Biochemist: What surface does the binder cover on this target, a restriction endonuclease from Slackia?

Structural biologist: A largely nonpolar patch formed by a helix and neighbouring strands, with charged residues around it. Every structure and outcome we discuss is predicted by a model, not measured.

Biochemist: The target sequence is: MNDISIIAQGDGILGALSNGDERAPSVGMPFPTTIVLHEDIVVAGTTHIADLDRILENVEFPVQASFVRDPDNLHDKWAIKVMLGDRRIGFVPCDVNEVLARLMDGGKMITATVFEKEQLGRWTKLHMEVKLVD

The starting minibinder is: QSYYKIEQIDLGGGLVLVIATDKDGNTYSKIKFQSKGARRKYRRMKRYYRRNSKKMSAKKRSKMKVYLKLIGYAIDFDDDDQ

Here is the predicted structure of the unmutated complex.
């Protein structure tokens, strides 16, 4: 569970966020900032997706995927579903998901691009890039 | 006077996400070092990672690498480094 503190301090933090200039609206930042958090990680749990081959049948790579938090997951409170449209294709690997989940819970946008499919017999490995977008 | 709400989410590893909400409901956020000690720890962590990454488990290496990426971002927007 994330610790969230509510503090009524108008001057210090707002000054730091604004860099001393007049605060701009949330729309209109001059440059979007992106940070590549993972250049290449494998979507976890693809072997549990019974219709994965059908989901991927007409997909051209690279393809944009989305992350959906699954905080009530019985196995991992940091679980993040990897989605193509409305279809789940797996999860973010649990060994790297906690910080991503905390960022998402705090309203940061995390994007994923599935850039390669690797077929190893019956195992379909999906490789993705993960970015923080501000 | 307007009322500002400020929330913090612990990211682990000595980083916090600070979220400020103005009276109109607009939100602004920054990744900041939790303390001056945390910034010094990250400098040591960067040096340790550079020297030892091939000896680390894949899990530890991946986790440290993400935090080191975030530290670069935090420095760019954080004015509490001394």
């Amino acid at each position: 569970m994330n610790d969230i503190s509510i503090i009524a301090q108008g001057d210090g933090i707002l000054g730091a966020l604004s860099n001393g200039d007049e605060r701009a609206p949330s729309v209109g930042m001059p440059f979007p900032t992106t940070i590549v958090l993972h250049e290449d990680i494998v979507v976890a749990g693809t072997t549990h997706i019974a219709d994965l081959d059908r989901i991927l049948e007409n997909v051209e790579f690279p393809v944009q995927a989305s992350f959906v938090r699954d905080p009530d997951n019985l196995h991992d409170k940091w679980a993040i579903k990897v989605m193509l449209g409305d279809r789940r294709i797996g999860f973010v690997p649990c060994d790297v998901n906690e910080v991503l989940a905390r960022l998402m819970d705090g309203g940061k946008m995390i994007t994923a691009t599935v850039f390669e499919k690797e077929q190893l017999g019956r195992w379909t490995k999906l490789h993705m890039e993960v970015k923080l977008v501000d | 006077q307007s009322y500002y709400k400020i929330e913090q989410i612990d990211l682990g590893g000595g980083l916090v996400l600070v979220i400020a909400t103005d009276k109109d409901g607009n939100t602004y956020s920054k990744i900041k070092f939790q303390s001056k000690g945390a910034r010094r720890k990250y400098r040591r962590m960067k040096r340790y990672y550079r020297r030892n990454s091939k000896k680390m488990s894949a899990k530890k290496r991946s986790k440290m690498k993400v935090y080191l990426k975030l530290i670069g971002y935090a420095i760019d927007f954080d004015d509490d480094d001394q």

Replacements are in the binder, and the partners I name are the target's. The first trial changes tyrosine 73 to isoleucine. This helix residue touches Thr33 and Ile35 and hydrogen-bonds to Asp134. What happens?

Structural biologist: It underperforms the start in silico. The binder sits differently, and its Ile73 touches only Ile35, probably lacking tyrosine's reach and hydroxyl.

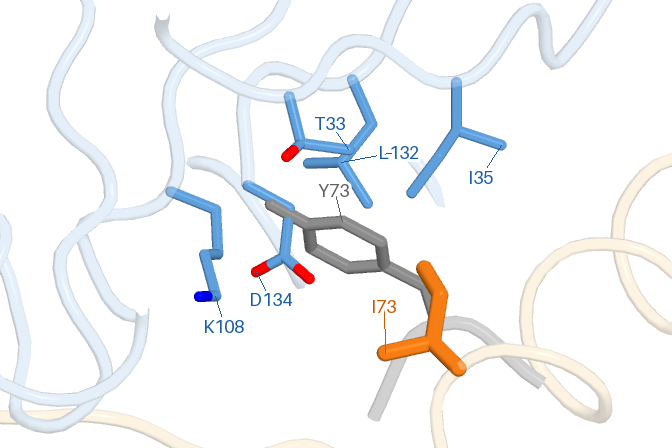
Tyrosine 73 to isoleucine near target Thr33, Ile35 and Asp134, with the old side chain gray, the new orange and target residues blue. The close-ups each come from a single predicted structure, whose polar contacts are dashed; the discussion ignores those that don't recur across predictions.

Biochemist: What about leucine 17 to methionine? That strand residue lies against Gly106 and Lys108.

Structural biologist: The modelled interaction gets weaker. Methionine keeps both partners and adds Leu103 as the pose shifts, so contacts don't explain the loss.

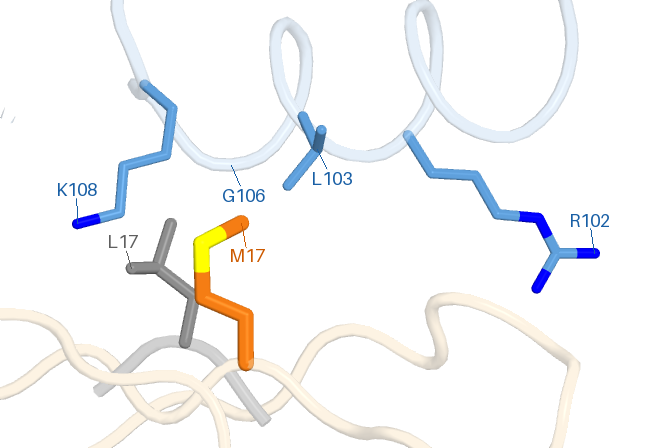
Leucine 17 to methionine near target Leu103, Gly106 and Lys108.

Biochemist: Next come tyrosine 3 to alanine, glutamate 7 to tyrosine and lysine 65 to arginine. Only the lysine makes contact, grazing Glu39.

Structural biologist: The set underperforms in silico, although the new tyrosine reaches Asp3 and Ile4 and the arginine forms a salt bridge with Glu39. The cause is unclear.

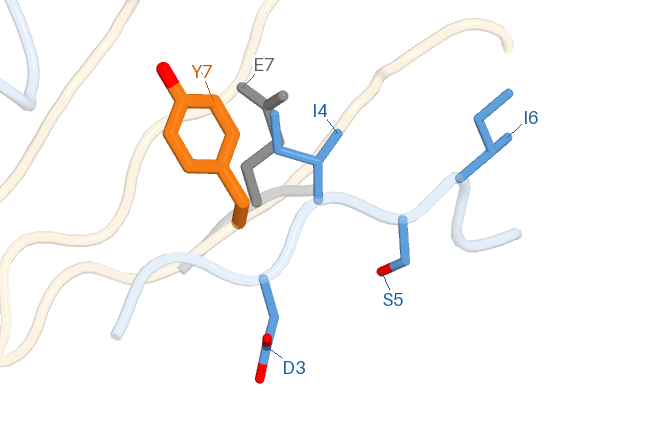
Glutamate 7 to tyrosine near target Asp3 and Ile4.

Biochemist: And aspartate 10 to alanine, leucine 17 to glutamate and phenylalanine 77 to leucine? The aspartate makes a salt bridge and backbone hydrogen bond with Arg102, the leucine covers Gly106 and Lys108, and the phenylalanine has no steady partner.

Structural biologist: They are predicted to be very damaging, leaving no reliable pose. Losing a salt bridge or burying a charge could be responsible.

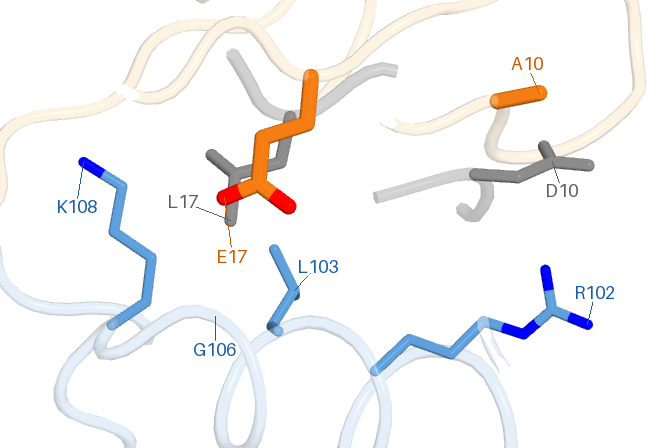
Leucine 17 to glutamate and aspartate 10 to alanine, overlaid on the earlier pose near target Arg102, Gly106 and Lys108.

Biochemist: Take glutamate 7 to asparagine, leucine 11 to glutamate and valine 66 to phenylalanine. The first is free, the leucine rests on Arg102 and Leu103, and the valine on His38.

Structural biologist: The modelled interaction gets much weaker, and the binder's placement becomes uncertain. A charge beside Leu103 or an oversized ring may be the trouble.

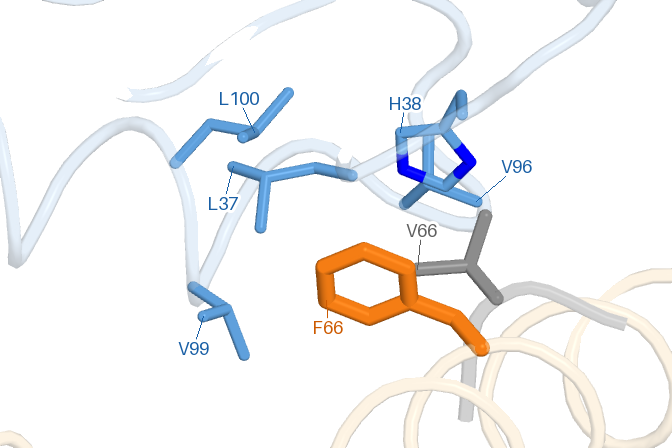
Valine 66 to phenylalanine near target Leu37, His38 and Val99.

Biochemist: What of leucine 11 to threonine, leucine 17 to phenylalanine and valine 66 to isoleucine? Those positions meet the target helix and His38.

Structural biologist: This variant underperforms badly in silico, with no dependable pose. Three packing residues change shape together, so none can be singled out.

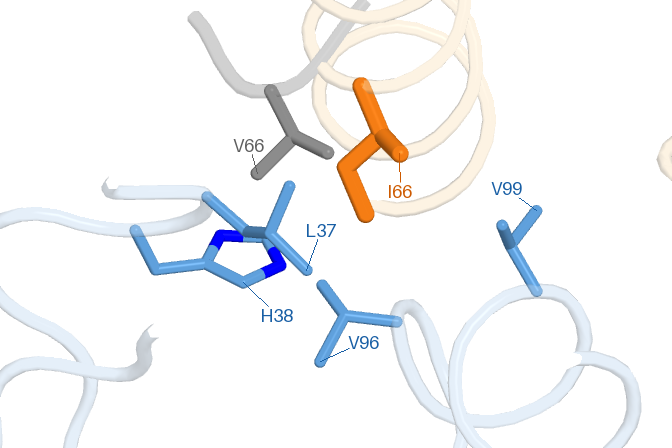
Valine 66 to isoleucine near target Leu37, His38 and Val99.

Biochemist: Then tyrosine 4 to alanine, glutamate 7 to arginine and leucine 11 to valine? Only the leucine has steady partners, Arg102 and Leu103.

Structural biologist: The prediction is severe damage and no settled pose. Valine may be too short, though the others could disturb the binder's fold.

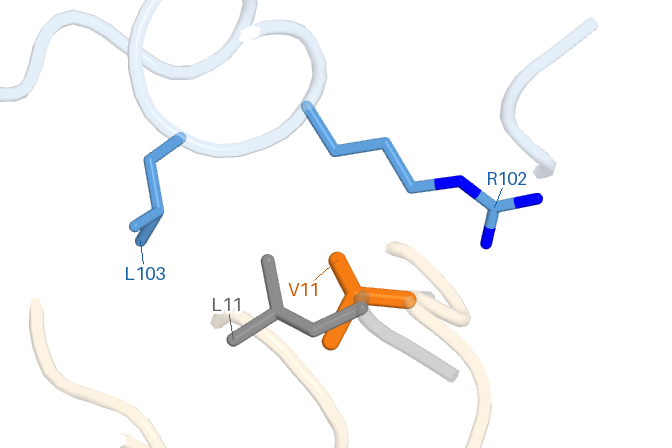
Leucine 11 to valine, overlaid on the earlier pose near target Arg102 and Leu103.

Biochemist: How does leucine 70 to tryptophan fare alone? The leucine leans on Leu37.

Structural biologist: The modelled interaction weakens sharply, and no convincing pose emerges. Tryptophan is probably too bulky here.

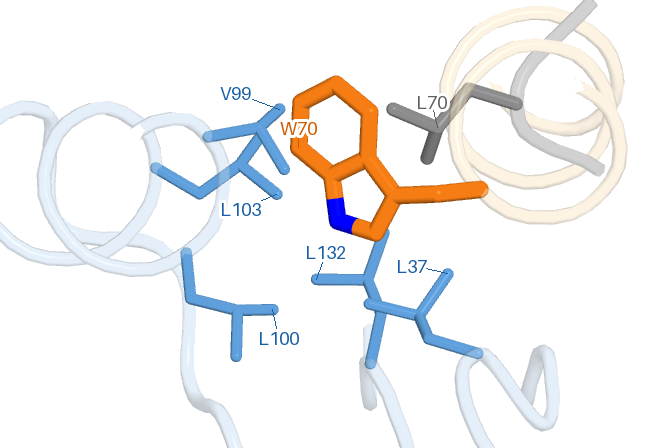
Leucine 70 to tryptophan, overlaid on the earlier pose near target Leu37 and Leu103.

Biochemist: And tyrosine 73 to proline, at the contact with Thr33, Ile35 and Asp134?

Structural biologist: That is predicted to be highly damaging, with the binder left unplaced. Proline lacks the ring and hydroxyl, and likely distorts the helix too.

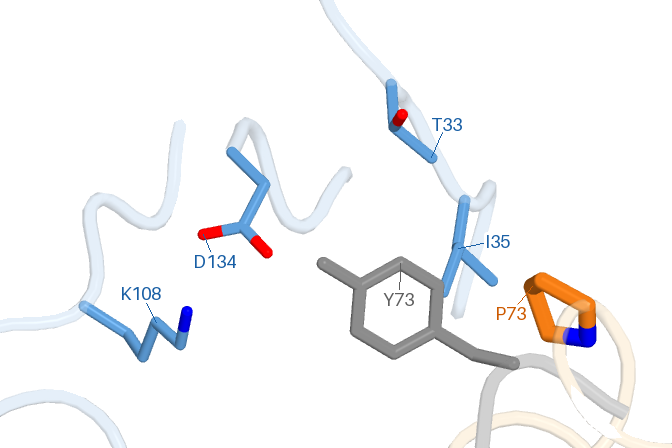
Tyrosine 73 to proline, overlaid on the earlier pose near target Thr33, Ile35 and Asp134.

Biochemist: Now glutamine 1 to asparagine, isoleucine 19 to valine and valine 66 to methionine. The glutamine is free, the isoleucine touches Gly106, and the valine His38.

Structural biologist: The trio far outperforms the start in silico and becomes the running best. Binder Val19 keeps Gly106, while Met66 spans Leu37, His38, Val99 and Leu100. In the shifted pose, binder Ile9 reaches Arg102, and binder Leu17 and Ile31 reach Leu103. Flexible methionine plausibly fills a nonpolar hollow, but no variant isolates its contribution.

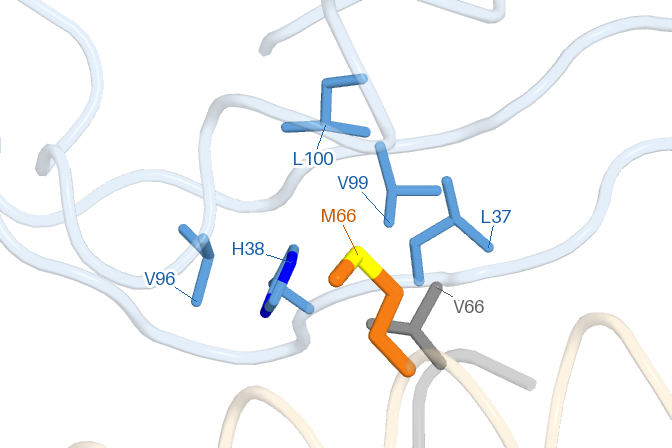
Valine 66 to methionine near target Leu37, His38, Val99 and Leu100.

Biochemist: From that design, consider leucine 11 to phenylalanine, lysine 65 to isoleucine and leucine 70 to valine. Respectively, they now contact Arg102 and Leu103, form a salt bridge with Glu39, and touch Leu37 and Leu103.

Structural biologist: The modelled interaction gets far weaker. Phenylalanine keeps its partners, but isoleucine trades the salt bridge for His38, and valine only brushes its neighbours. Despite some gains elsewhere, binder Met66 loses Val99, suggesting looser central packing.

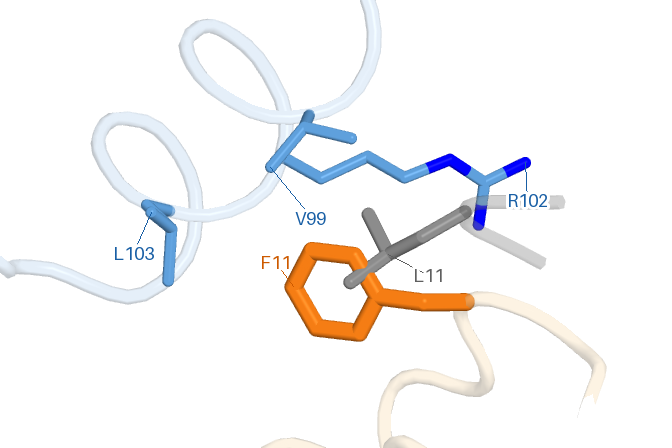
Leucine 11 to phenylalanine near target Arg102 and Leu103.

Biochemist: What about alanine 20 to tryptophan, methionine 66 to glutamine and tyrosine 67 to isoleucine? The alanine has no steady partner, the methionine occupies that hollow, and the tyrosine touches Val99.

Structural biologist: In silico they underperform heavily, without a trustworthy pose. Polar glutamine may suit the hollow poorly, though either companion could contribute.

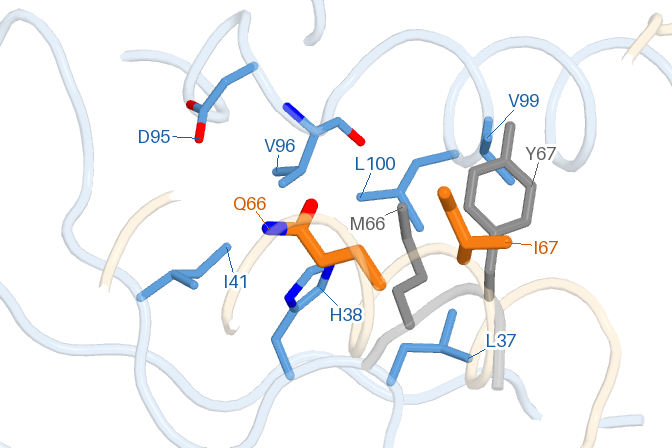
Methionine 66 to glutamine and tyrosine 67 to isoleucine, overlaid on the earlier pose near target His38, Val99 and Leu100.

Biochemist: Next are lysine 23 to asparagine, lysine 69 to leucine and tyrosine 73 to lysine. The first is free, the second hydrogen-bonds to Val36's backbone, and the tyrosine now touches Leu132 besides its earlier partners.

Structural biologist: Major damage is predicted. Leucine touches Leu37 but loses the hydrogen bond, and the new lysine pairs with Asp134 but loses Thr33. That salt bridge apparently cannot compensate.

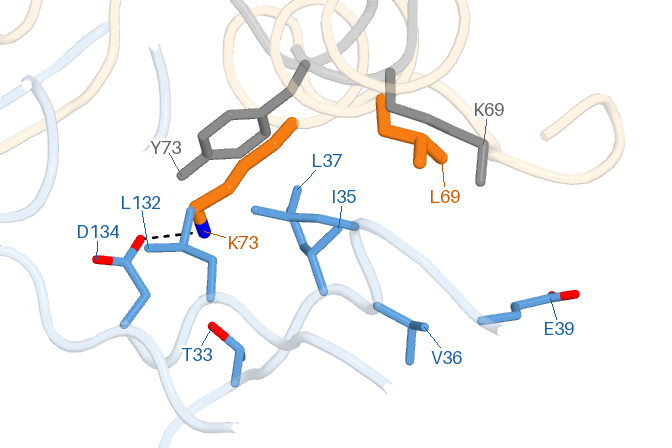
Tyrosine 73 to lysine and lysine 69 to leucine near target Val36, Leu37 and Asp134.

Biochemist: And valine 18 to glutamine, where the valine touches Ile13?

Structural biologist: The modelled interaction becomes much weaker. Glutamine finds no steady partner, and the binder docks differently. Valine may supply nonpolar contact while stabilizing its strand.

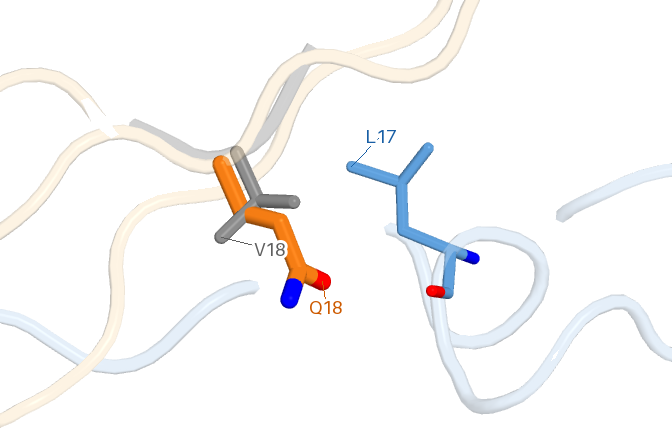
Valine 18 to glutamine near the target's Leu17, with the old binder overlaid on the new pose.

Biochemist: What does aspartate 76 to arginine do, at a position without steady contact?

Structural biologist: It is predicted to be tolerated, scarcely changing the outcome, and isn't carried forward. Arginine only grazes Thr33, so the position seems peripheral.

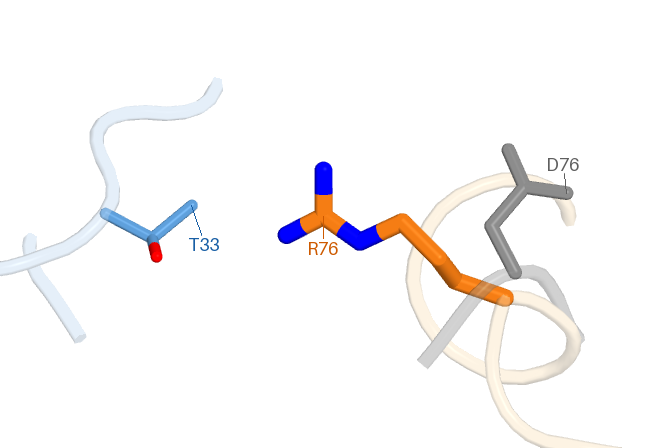
Aspartate 76 to arginine near target Thr33, with the old binder overlaid on the new pose.

Biochemist: And lysine 30 to glutamine? The lysine just brushes Lys108.

Structural biologist: It underperforms by a wide margin in silico. The local contact is unchanged, but the pose shifts, parting binder Leu11 from Arg102 and binder Lys69 from Val36's backbone. The effect looks indirect.

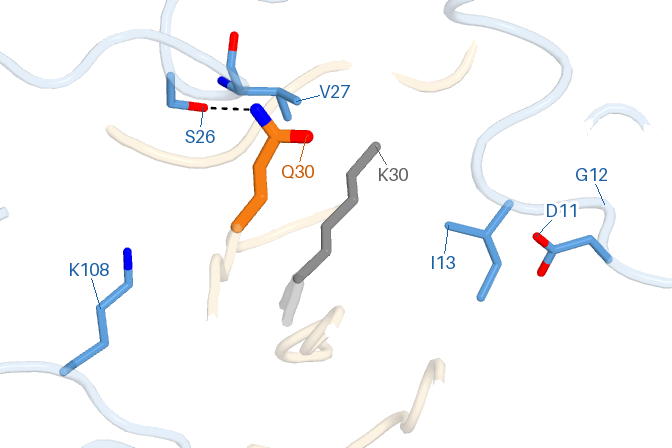
Lysine 30 to glutamine near target Val27 and Lys108.

Biochemist: How about tyrosine 73 to valine, at the site of Thr33, Ile35, Leu132 and Asp134?

Structural biologist: The modelled interaction gets substantially weaker. Valine keeps only Ile35, and binder Leu11 loses Arg102. Like isoleucine, it probably cannot span this site.

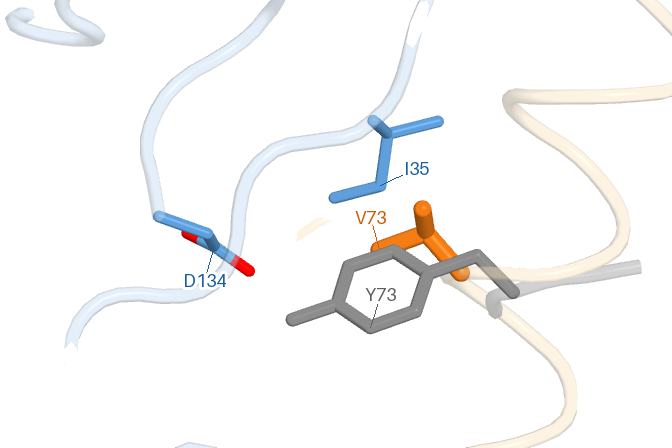
Tyrosine 73 to valine near target Ile35 and Asp134, with the old binder overlaid on the new pose.

Biochemist: And lysine 65 to tyrosine, at the salt bridge with Glu39?

Structural biologist: That is predicted to be advantageous and becomes the running best. Tyrosine lies against Leu37 and Glu39 and hydrogen-bonds to the latter. Binder Lys69 gains Ile35, while binder Met66 gives up Leu37. Combining packing with a hydrogen bond probably helps, since the arginine and isoleucine variants each offered just one kind of interaction, albeit alongside other replacements.

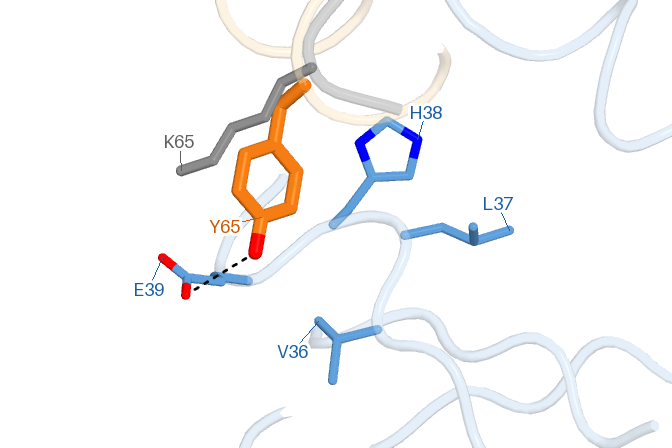
Lysine 65 to tyrosine near target Leu37 and Glu39.

Biochemist: Which design is best overall?

Structural biologist: That one, carrying Asn1, Val19, Tyr65 and Met66. It far outperforms the start in silico, with a confidently predicted interface.

Its sequence is: NSYYKIEQIDLGGGLVLVVATDKDGNTYSKIKFQSKGARRKYRRMKRYYRRNSKKMSAKKRSKMYMYLKLIGYAIDFDDDDQ

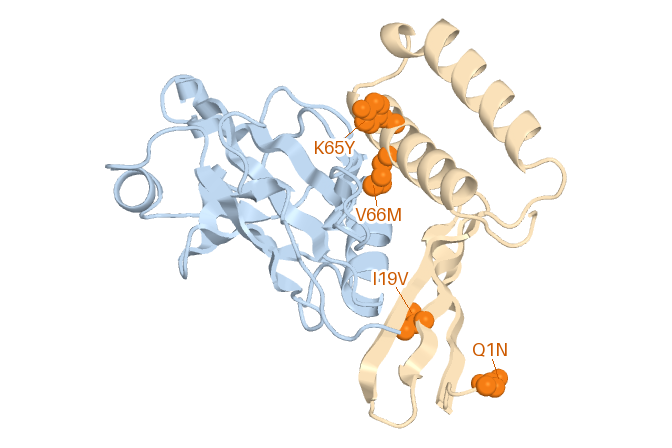
The final complex, with the target pale blue, the binder pale orange and side chains differing from the start as orange spheres.

Biochemist: So what does this target want from a binder?

Structural biologist: The predictions favor nonpolar packing flanked by hydrogen bonds. On the binder's strands, Ile9, Leu11, Leu17, Val19 and Ile31 cover the target's Arg102, Leu103, Gly106 and Lys108, and binder Ser29 hydrogen-bonds to Lys108. On its helix, the favored choices are flexible methionine at 66 against Val99 and Leu100, and medium-sized leucine at 70 against Leu37 and Leu103. Around them, tyrosines at 65 and 73 both pack and hydrogen-bond, to target Glu39 and Asp134, while lysine at 69 bonds to the backbone of target Val36.

The predictions argue against shortening Tyr73, enlarging Leu70, or changing Leu17, Val18 or Lys30 casually. Less certainly, because those replacements came in groups, they disfavor polar side chains at 11 and 66. Extra contacts or salt bridges alone don't guarantee stronger predicted binding.